Worked edits to a nanobody against a platelet-activating factor acetylhydrolase subunit

The target is the platelet-activating factor acetylhydrolase IB subunit beta-like protein from Psyllidae, possibly shown here as a single domain: MSQHEQHLLLAKESEPDVIFIGDTVLNYLGQTQTWRELFEPLHCINFSIGFEKIQNTLWRIEDGILDNIKPKVVVILVGSNNVSDSPENIADGIIELVRVVQSKLPSAYIVLTELLPRGRNRNPLWEKFFAVNKLLK

The starting binder is a nanobody, numbered, like the target, straight along the chain as shown: QVQLQESGGGLVQPGGSLRLSCAASGTDIKDSYNGWYRQAPGKERELVASIFTRGSTYYAESVEGRFTISRDNVKNTLYLQMNSLKPEDTAMYYCRDSYNGSWGQGTQVTVSS

This is the structural model for those sequences.
């Protein structure tokens, strides 16, 4: 059973107050002891899948992971793997994802997290993510 | 009622080109994001290309640089220009309108010498 299929089943059987939608960064958070001790008891579910690009995350939302839940808060961090895309395209994709989430969960409060730097030193990817974060304001 | 009708598939030699069309009715494609998907025999349906409401485009790695998604909002039609076609591009190609969750009937693309 794929991770997406597991998330679809979880969504049908759960009433989360908070969900996390993301890629590699949020997926790793969900594997930590901190997640198990602090977030799971607060009815948080992590629907993140590592290595996804924005378009893959959008497809999963369309396939129904949000259809049977009514969370109060949605935390979104996507776009970190869209490294070949322009800052404008990344920002547009994030905006599209937020719009789709708002449409499916109109009462939820959306927390859009800024893209985080990757790599040890300042590099072109840091500049790209800084540009994306500026466009999202 | 939303309807999507694909056309433009066919048999083509490796290295050739095809242009797929998806005529939409019952919805405005400019108000949604749209995609082309494909399914080869014995494989799962996969995303090929997407175009977002604001016009930004995304491609699968296997087709990047060779395929171009576009749309004509006046004709309410989604396109996929496929260049440098390879035998592994052989599949049934479907368009999708994401806000309505609608699929077309598909158009067959066969790349064979």
């Amino acid at each position: 059973m794929s991770q997406h299929e597991q998330h679809l089943l979880l969504a049908k059987e759960s009433e989360p107050d908070v969900i996390f939608i993301g890629d590699t960064v949020l997926n790793y958070l969900g594997q930590t002891q901190t997640w198990r001790e602090l977030f799971e008891p607060l009815h948080c579910i992590n629907f993140s899948i590592g290595f996804e690009k924005i378009q893959n995350t959008l497809w999963r939302i369309e396939d129904g992971i949000l259809d049977n839940i009514k969370p109060k808060v949605v935390v979104i961090l996507v776009g970190s793997n869209n490294v070949s895309d322009s800052p404008e395209n990344i920002a547009d994709g994030i905006i599209e994802l937020v719009r789709v989430v708002q449409s499916k969960l109109p009462s939820a409060y959306i927390v859009l997290t800024e893209l985080l730097p990757r790599g040890r030193n300042r590099n072109p990817l840091w500049e790209k993510f800084f540009a994306v974060n500026k466009l999202l304001k | 009622q939303v309807q999507l009708q694909e056309s433009g598939g066919g048999l083509v030699q490796p290295g050739g080109s095809l242009r797929l069309s998806c005529a939409a009715s019952g919805t405005d494609i400019k108000d949604s994001y749209n995609g082309w998907y494909r399914q080869a025999p014995g494989k799962e349906r996969e995303l090929v290309a997407s175009i977002f409401t604001r016009g930004s485009t995304y491609y699968a790695e296997s087709v990047e640089g060779r395929f171009t998604i576009s749309r004509d909002n006046v004709k309410n039609t989604l396109y996929l220009q496929m260049n440098s076609l390879k035998p592994e591009d052989t599949a049934m190609y479907y368009c999708r309108d994401s806000y309505n969750g609608s699929w077309g009937q598909g158009t067959q693309v066969t790349v064979s010498s």

Every structure and every outcome below is computed, not measured, so experiments could show different effects on binding.

Take F52V first. F52 sits in CDR2 of the binder, and the starting design has no pose modelled reliably enough to say what it touches. Is the F52V mutant a weaker or stronger partner for the target? Stronger, it appears from the prediction. A believable pose now emerges, with V52 resting against D92 and E96 of the target. Valine is smaller than phenylalanine and may fit more easily, but with no earlier pose to compare, the contacts cannot confirm that. F52V is carried forward into the baseline.

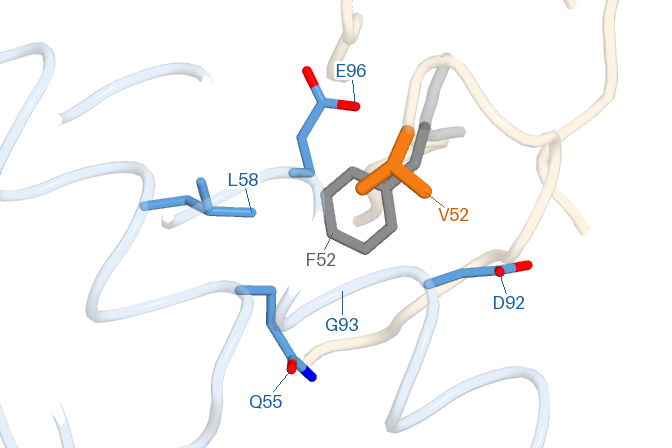
Close-up of F52V, with the old side chain in gray, the new one in orange and target residues Q55, L58, D92, G93 and E96 in blue. Only one of the repeated predictions is pictured each time, with dashes for its possible hydrogen bonds; some don't hold up in repeat predictions, and the text doesn't count them.

Next, S56L, also in CDR2. In the baseline, the binder's S56 lies against the target's N89 and D92 and hydrogen-bonds to both. Indicate whether S56L raises, lowers, or preserves binding to the target. It lowers it, and by a large margin in the prediction. The mutant no longer gives a dependable pose, so no new contacts can be listed. A likely reason is that leucine's greasy side chain cannot hydrogen-bond to this polar pair. The baseline keeps S56.

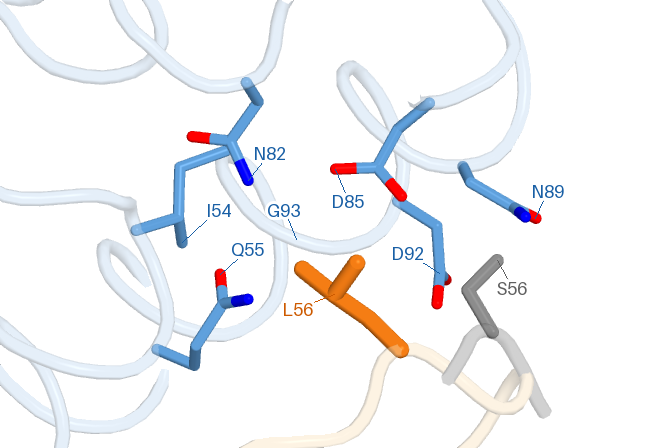
Close-up of S56L, with target residues including N82, D85, N89 and D92.

Now Y33N, in CDR1. The binder's Y33 hydrogen-bonds to E62 and to the backbone of L58, and it lies against L58, E62, E96 and V100. Does Y33N leave the binding affinity of the binder intact? Yes, predicted affinity is about the same. N33 hydrogen-bonds to E62 and E96 and touches both, but gives up L58 and V100. Nearby, Y37 gains a hydrogen bond to W59 and R96 a salt bridge with D63, while V52 leaves D92 and T53 loses its backbone hydrogen bond to E96. Asparagine's polar group suits the two acids, which may offset the lost aromatic surface. With no gain, Y33 stays.

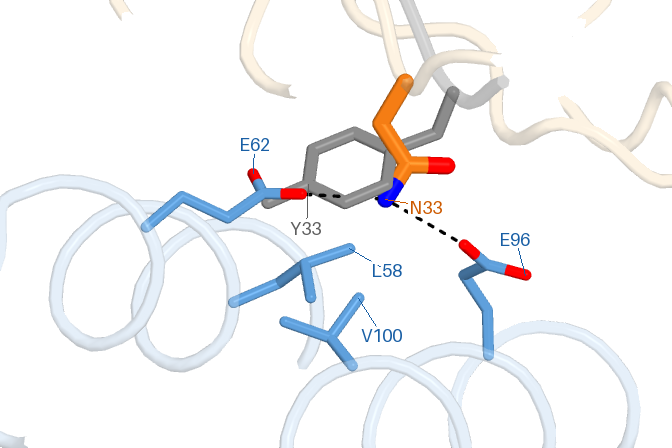
Close-up of Y33N, with target residues L58, E62, E96 and V100.

The same tyrosine, with the same contacts, can be exchanged for a larger aromatic residue, Y33W. Could you kindly advise me whether Y33W weakens or strengthens the grip of this binder on the target? Neither; the modelled grip is essentially unchanged. W33 reaches L58, W59, E62 and E96, but no longer V100, and neither of tyrosine's hydrogen bonds remains. The broad ring system probably makes up in packing for what it loses in polar contact. The baseline still has Y33.

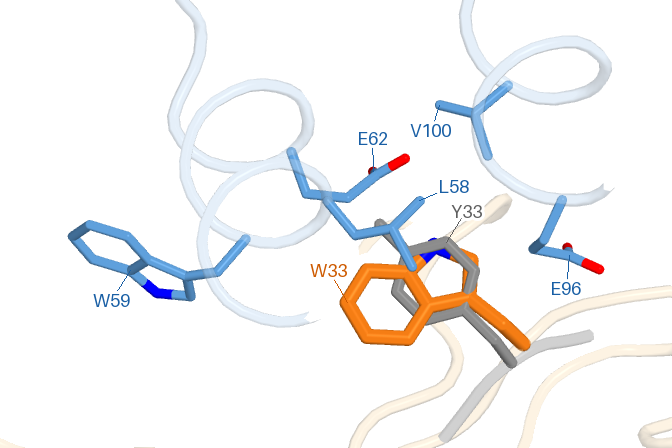
Close-up of Y33W, with target residues L58, W59, E62, E96 and V100.

Y33K puts a positive charge at that position, where the tyrosine it replaces touches two acids, E62 and E96, along with L58 and V100. Tighter or looser binding after Y33K? Looser, and by a wide margin, according to the prediction. The model settles on no reliable pose, so K33 has no contacts to report. Opposite charge ought to suit E62 and E96, so charge alone does not explain the result, and the cause stays open. Y33 is kept.

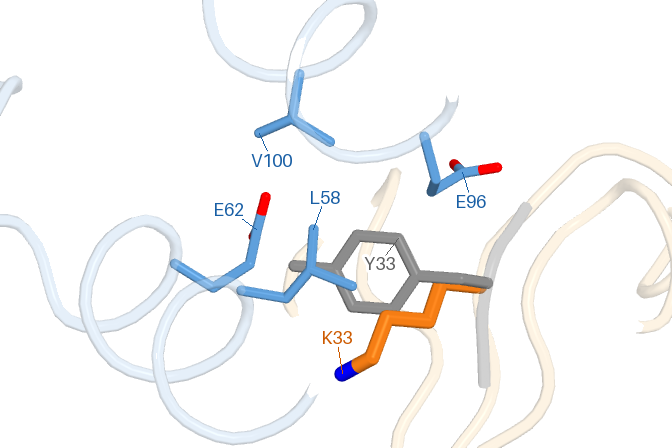
Close-up of Y33K, with the mutant laid onto the baseline's pose beside target residues L58, E62, E96 and V100.

Y59F removes only a hydroxyl, from a CDR2 residue whose listed contact is a hydrogen bond from its own backbone to the target's Q55. Is the Y59F mutant a weaker or stronger partner for the target? Apparently neither, as far as the model can tell. F59 keeps the same backbone hydrogen bond, and S98 of the binder picks up one to E62. The side chain's hydroxyl had no listed role, so its loss would be expected to matter little. The baseline does not change.

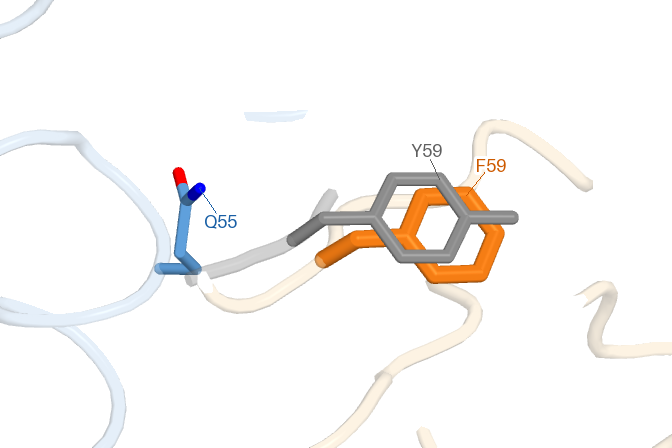
Close-up of Y59F, with target residue Q55.

Back at position 33, Y33R offers a different positive side chain in place of the tyrosine that touches L58, E62, E96 and V100. Indicate whether Y33R raises, lowers, or preserves binding to the target. It lowers it, the prediction says. R33 forms a salt bridge with E62 and still touches L58, but E96 and V100 are left without it. S98 gains a hydrogen bond to E62, while V52 moves off D92. A salt bridge by itself does not seem to be enough here. Y33 remains.

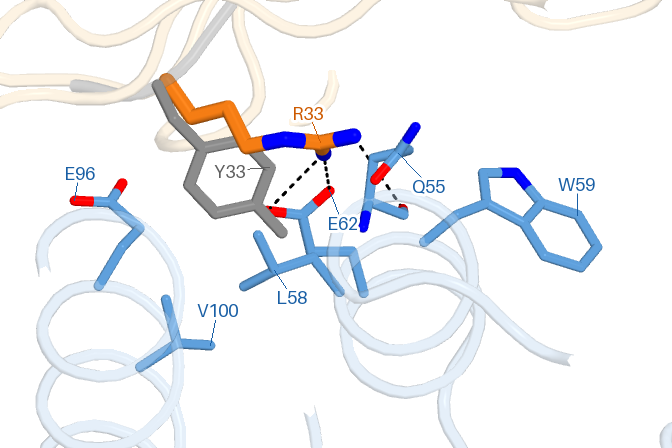
Close-up of Y33R, with target residues including L58, E62, E96 and V100.

I29V trims a CDR1 residue that has no steady contact with the target. Does I29V leave the binding affinity of the binder intact? Yes, the computed affinity is about the same. V29 has no steady contact either, though Y33 loses its hydrogen bond to the backbone of L58. A small change between two greasy residues away from the target would be expected to do little. The baseline keeps I29.

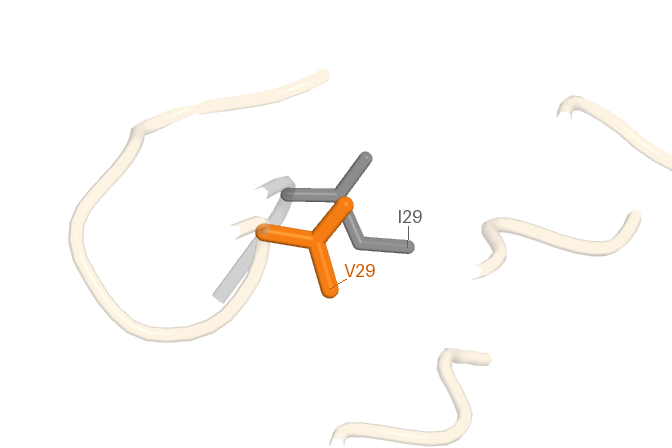
Close-up of I29V, where no target residue is close enough to be drawn.

Y58P changes a CDR2 residue with a good deal to do. The binder's Y58 lies against Q55, D85 and N89 and hydrogen-bonds to the backbones of N89 and G93. Could you kindly advise me whether Y58P weakens or strengthens the grip of this binder on the target? It weakens it greatly, by prediction. No dependable pose is left from which to read P58's contacts. Proline has neither an aromatic ring nor a side-chain hydrogen bond to offer, and it also stiffens the backbone, any of which could be to blame. Y58 is retained.

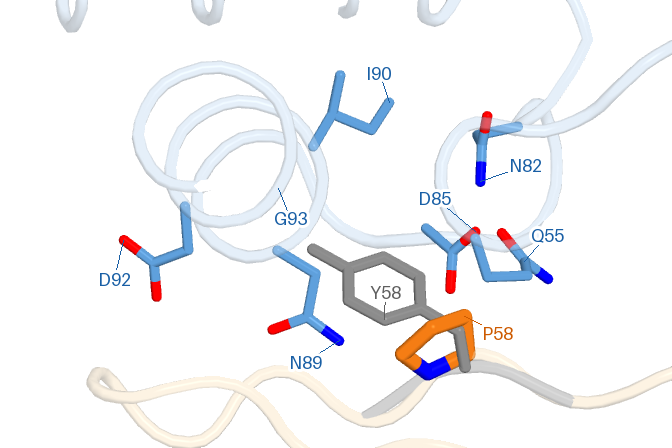
Close-up of Y58P, with the mutant laid onto the baseline's pose beside target residues including Q55, D85, N89 and G93.

Y58F is a gentler edit to the same residue, keeping the ring and removing the hydroxyl that serves those two backbone hydrogen bonds. Tighter or looser binding after Y58F? Tighter, in the model's estimate. F58 still covers Q55, D85 and N89 and now touches G93 as well, though both hydrogen bonds are gone. E64 gains a hydrogen bond to S84 but comes near D85, which carries the same charge. The ring's packing seems to count for more here than the hydroxyl. Y58F joins F52V in the baseline.

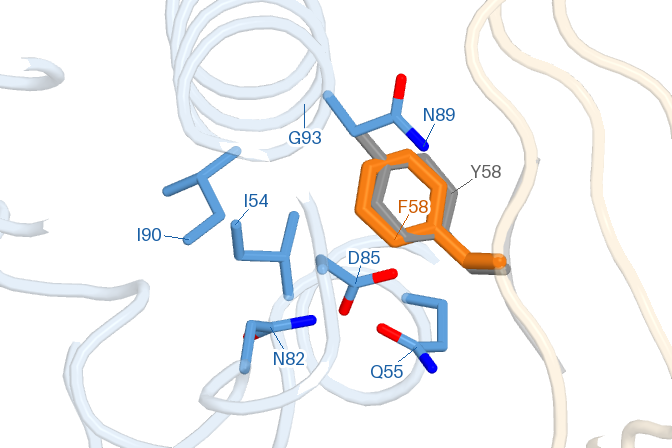
Close-up of Y58F, with target residues including Q55, D85, N89 and G93.

S98V moves to CDR3, where the binder's S98 rests against the target's E62. Is the S98V mutant a weaker or stronger partner for the target? Stronger, it appears from the prediction. V98 touches the same E62, so its own contacts do not explain the gain. Around it, Y33 and Y37 both hydrogen-bond to E62, and Y37 also lies against it. In exchange, T53 loses a hydrogen bond to R99, F58 its contact with D85, and E64 its hydrogen bond to S84. Valine's extra bulk may help settle the neighboring tyrosines around E62. The baseline now carries F52V + Y58F + S98V.

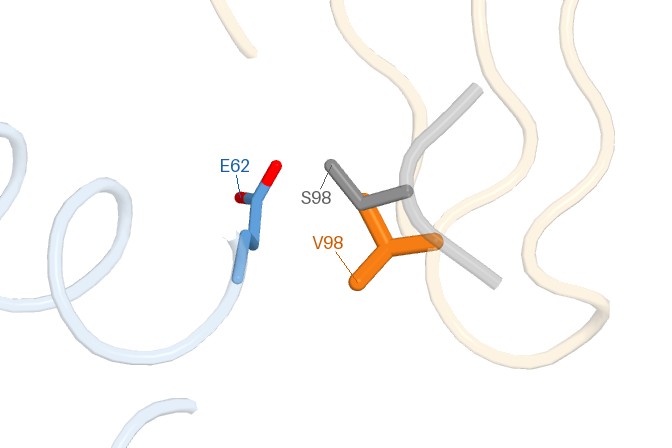
Close-up of S98V, with target residue E62.

V98G strips that position of its side chain, and with it the valine's contact with E62. Indicate whether V98G raises, lowers, or preserves binding to the target. It lowers it, by prediction. G98 hardly meets E62. Y33 and R96 move against that acid and F58 regains D85, but Y37 no longer lies on E62, Y59 loses its backbone hydrogen bond to Q55, and Y99 leaves S103. Glycine has no side chain to fill the space, which probably costs more than the new contacts return. V98 stays.

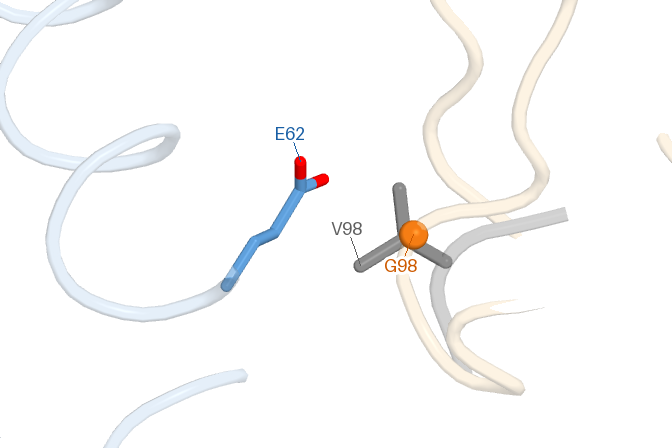
Close-up of V98G, with target residue E62.

T53E places a negative charge in CDR2. The binder's T53 hydrogen-bonds to the target's E96 through both its backbone and its side chain. Does T53E leave the binding affinity of the binder intact? Yes, it is predicted to stay about the same. E53 keeps the backbone hydrogen bond, lies against E96 and forms a salt bridge with R99, while Y99 gains a hydrogen bond to the backbone of V100. Attraction to R99 may be cancelled by repulsion from E96. T53 is kept.

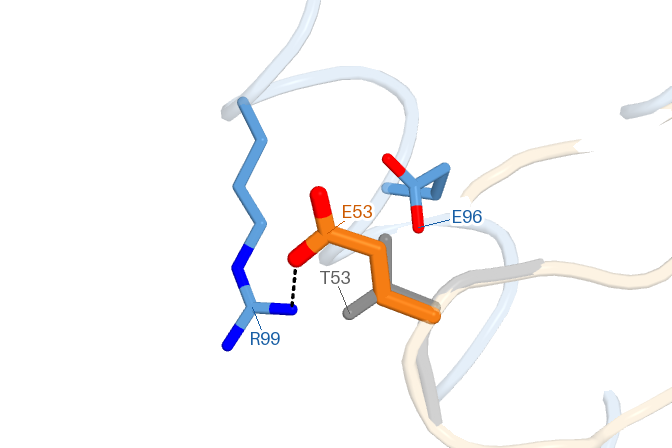
Close-up of T53E, with target residues E96 and R99.

S56R returns to the serine that touches and hydrogen-bonds to N89 and D92. Could you kindly advise me whether S56R weakens or strengthens the grip of this binder on the target? It weakens it, the model predicts. R56 still lies against both residues and forms a salt bridge with D92, but the hydrogen bond to N89 is gone, Y37 leaves E62 and V52 leaves D92. The long side chain may crowd a place that suits a small one, whatever its charge gains. S56 stays.

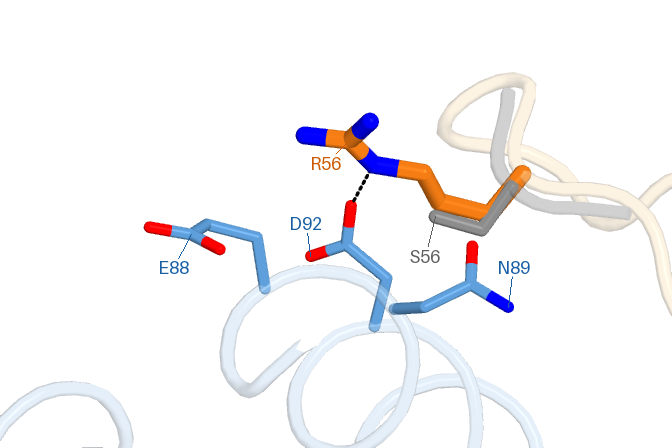
Close-up of S56R, with target residues E88, N89 and D92.

Y33K can be asked again, now on the improved baseline, where Y33 touches L58, E96 and V100 and hydrogen-bonds to E62. Tighter or looser binding after Y33K? Looser, by prediction, though this time a pose survives. K33 forms a salt bridge with E62 and touches L58 and E96, but V100 is lost and Y37 no longer lies against E62. As with arginine, the charge pairing does not seem to repay the loss of the aromatic ring. The baseline holds on to Y33.

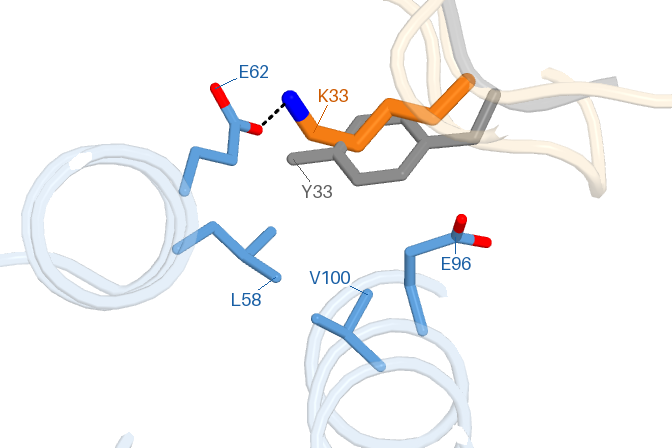
Close-up of Y33K on the later baseline, with target residues L58, E62, E96 and V100.

T53R reverses the charge tried earlier at this position, again replacing a threonine that hydrogen-bonds to E96 through backbone and side chain. Is the T53R mutant a weaker or stronger partner for the target? Apparently neither, in the model's view. R53 keeps the backbone hydrogen bond and lies against E96, but sits near R99, which has the same charge. A favorable neighbor and an unfavorable one may balance out. T53 remains.

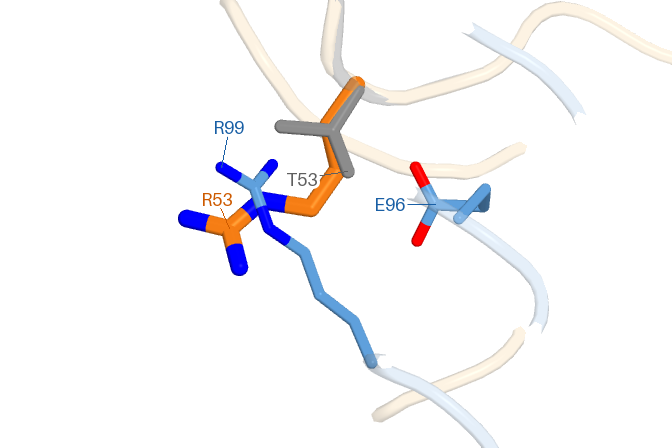
Close-up of T53R, with target residues E96 and R99.

Y33I swaps the tyrosine, with its contacts to L58, E96 and V100 and its hydrogen bond to E62, for a greasy side chain without a ring. Indicate whether Y33I raises, lowers, or preserves binding to the target. It lowers it, and the predicted drop is large. I33 touches only E96, while Y37 leaves E62, R54 leaves I95 and Y99 leaves S103. Isoleucine has neither the ring nor any means of hydrogen-bonding to E62. The baseline is unchanged.

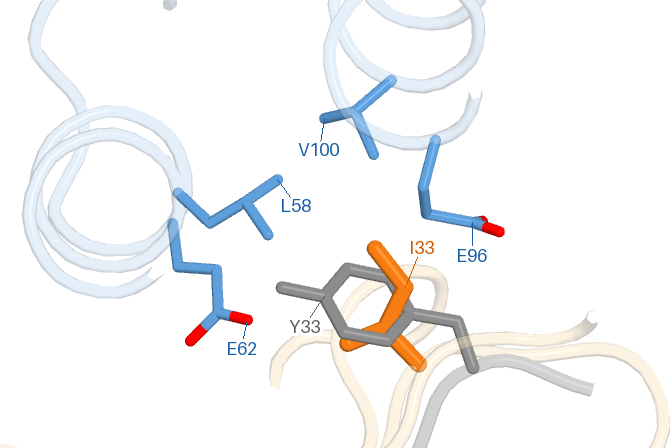
Close-up of Y33I, with target residues L58, E62, E96 and V100.

The best design is therefore the start with F52V + Y58F + S98V, predicted to bind far more strongly than the start: QVQLQESGGGLVQPGGSLRLSCAASGTDIKDSYNGWYRQAPGKERELVASIVTRGSTFYAESVEGRFTISRDNVKNTLYLQMNSLKPEDTAMYYCRDVYNGSWGQGTQVTVSS

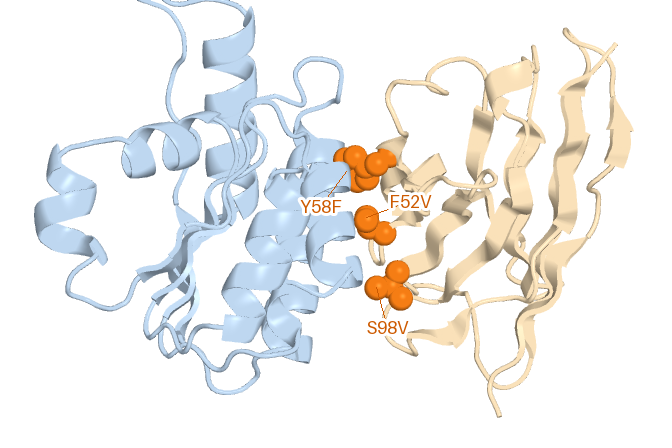
The whole final complex, with the target in pale blue, the binder in pale orange and the side chains that differ from the start as orange spheres.

What does this target want from a binder? Its modelled site mixes acids (E62, D92, E96) with greasy residues (L58, W59, I95, V100), and the predictions favor side chains that serve both. At position 33, tyrosine does this well. Tryptophan and asparagine held level on the earlier baseline, while lysine, arginine and isoleucine fell behind, so neither a positive charge nor grease alone is a safe substitute. Position 56 favors a small polar residue facing N89 and D92; leucine and arginine both cost binding. Position 58 favors a flat aromatic ring, with phenylalanine ahead of tyrosine and proline to be avoided. Position 98 favors valine near E62 over serine or glycine, and position 52 favors valine over phenylalanine, though the reason there is unclear. Position 53 is tolerant, since either charge merely breaks even between E96 and R99. Other modelled contacts look useful but were never tested by an edit: R96 pairs with E62, R54 with D92, and Y99 lies against E96, V100 and S103. Above all, the predictions warn against trading a well-fitted side chain for a single salt bridge.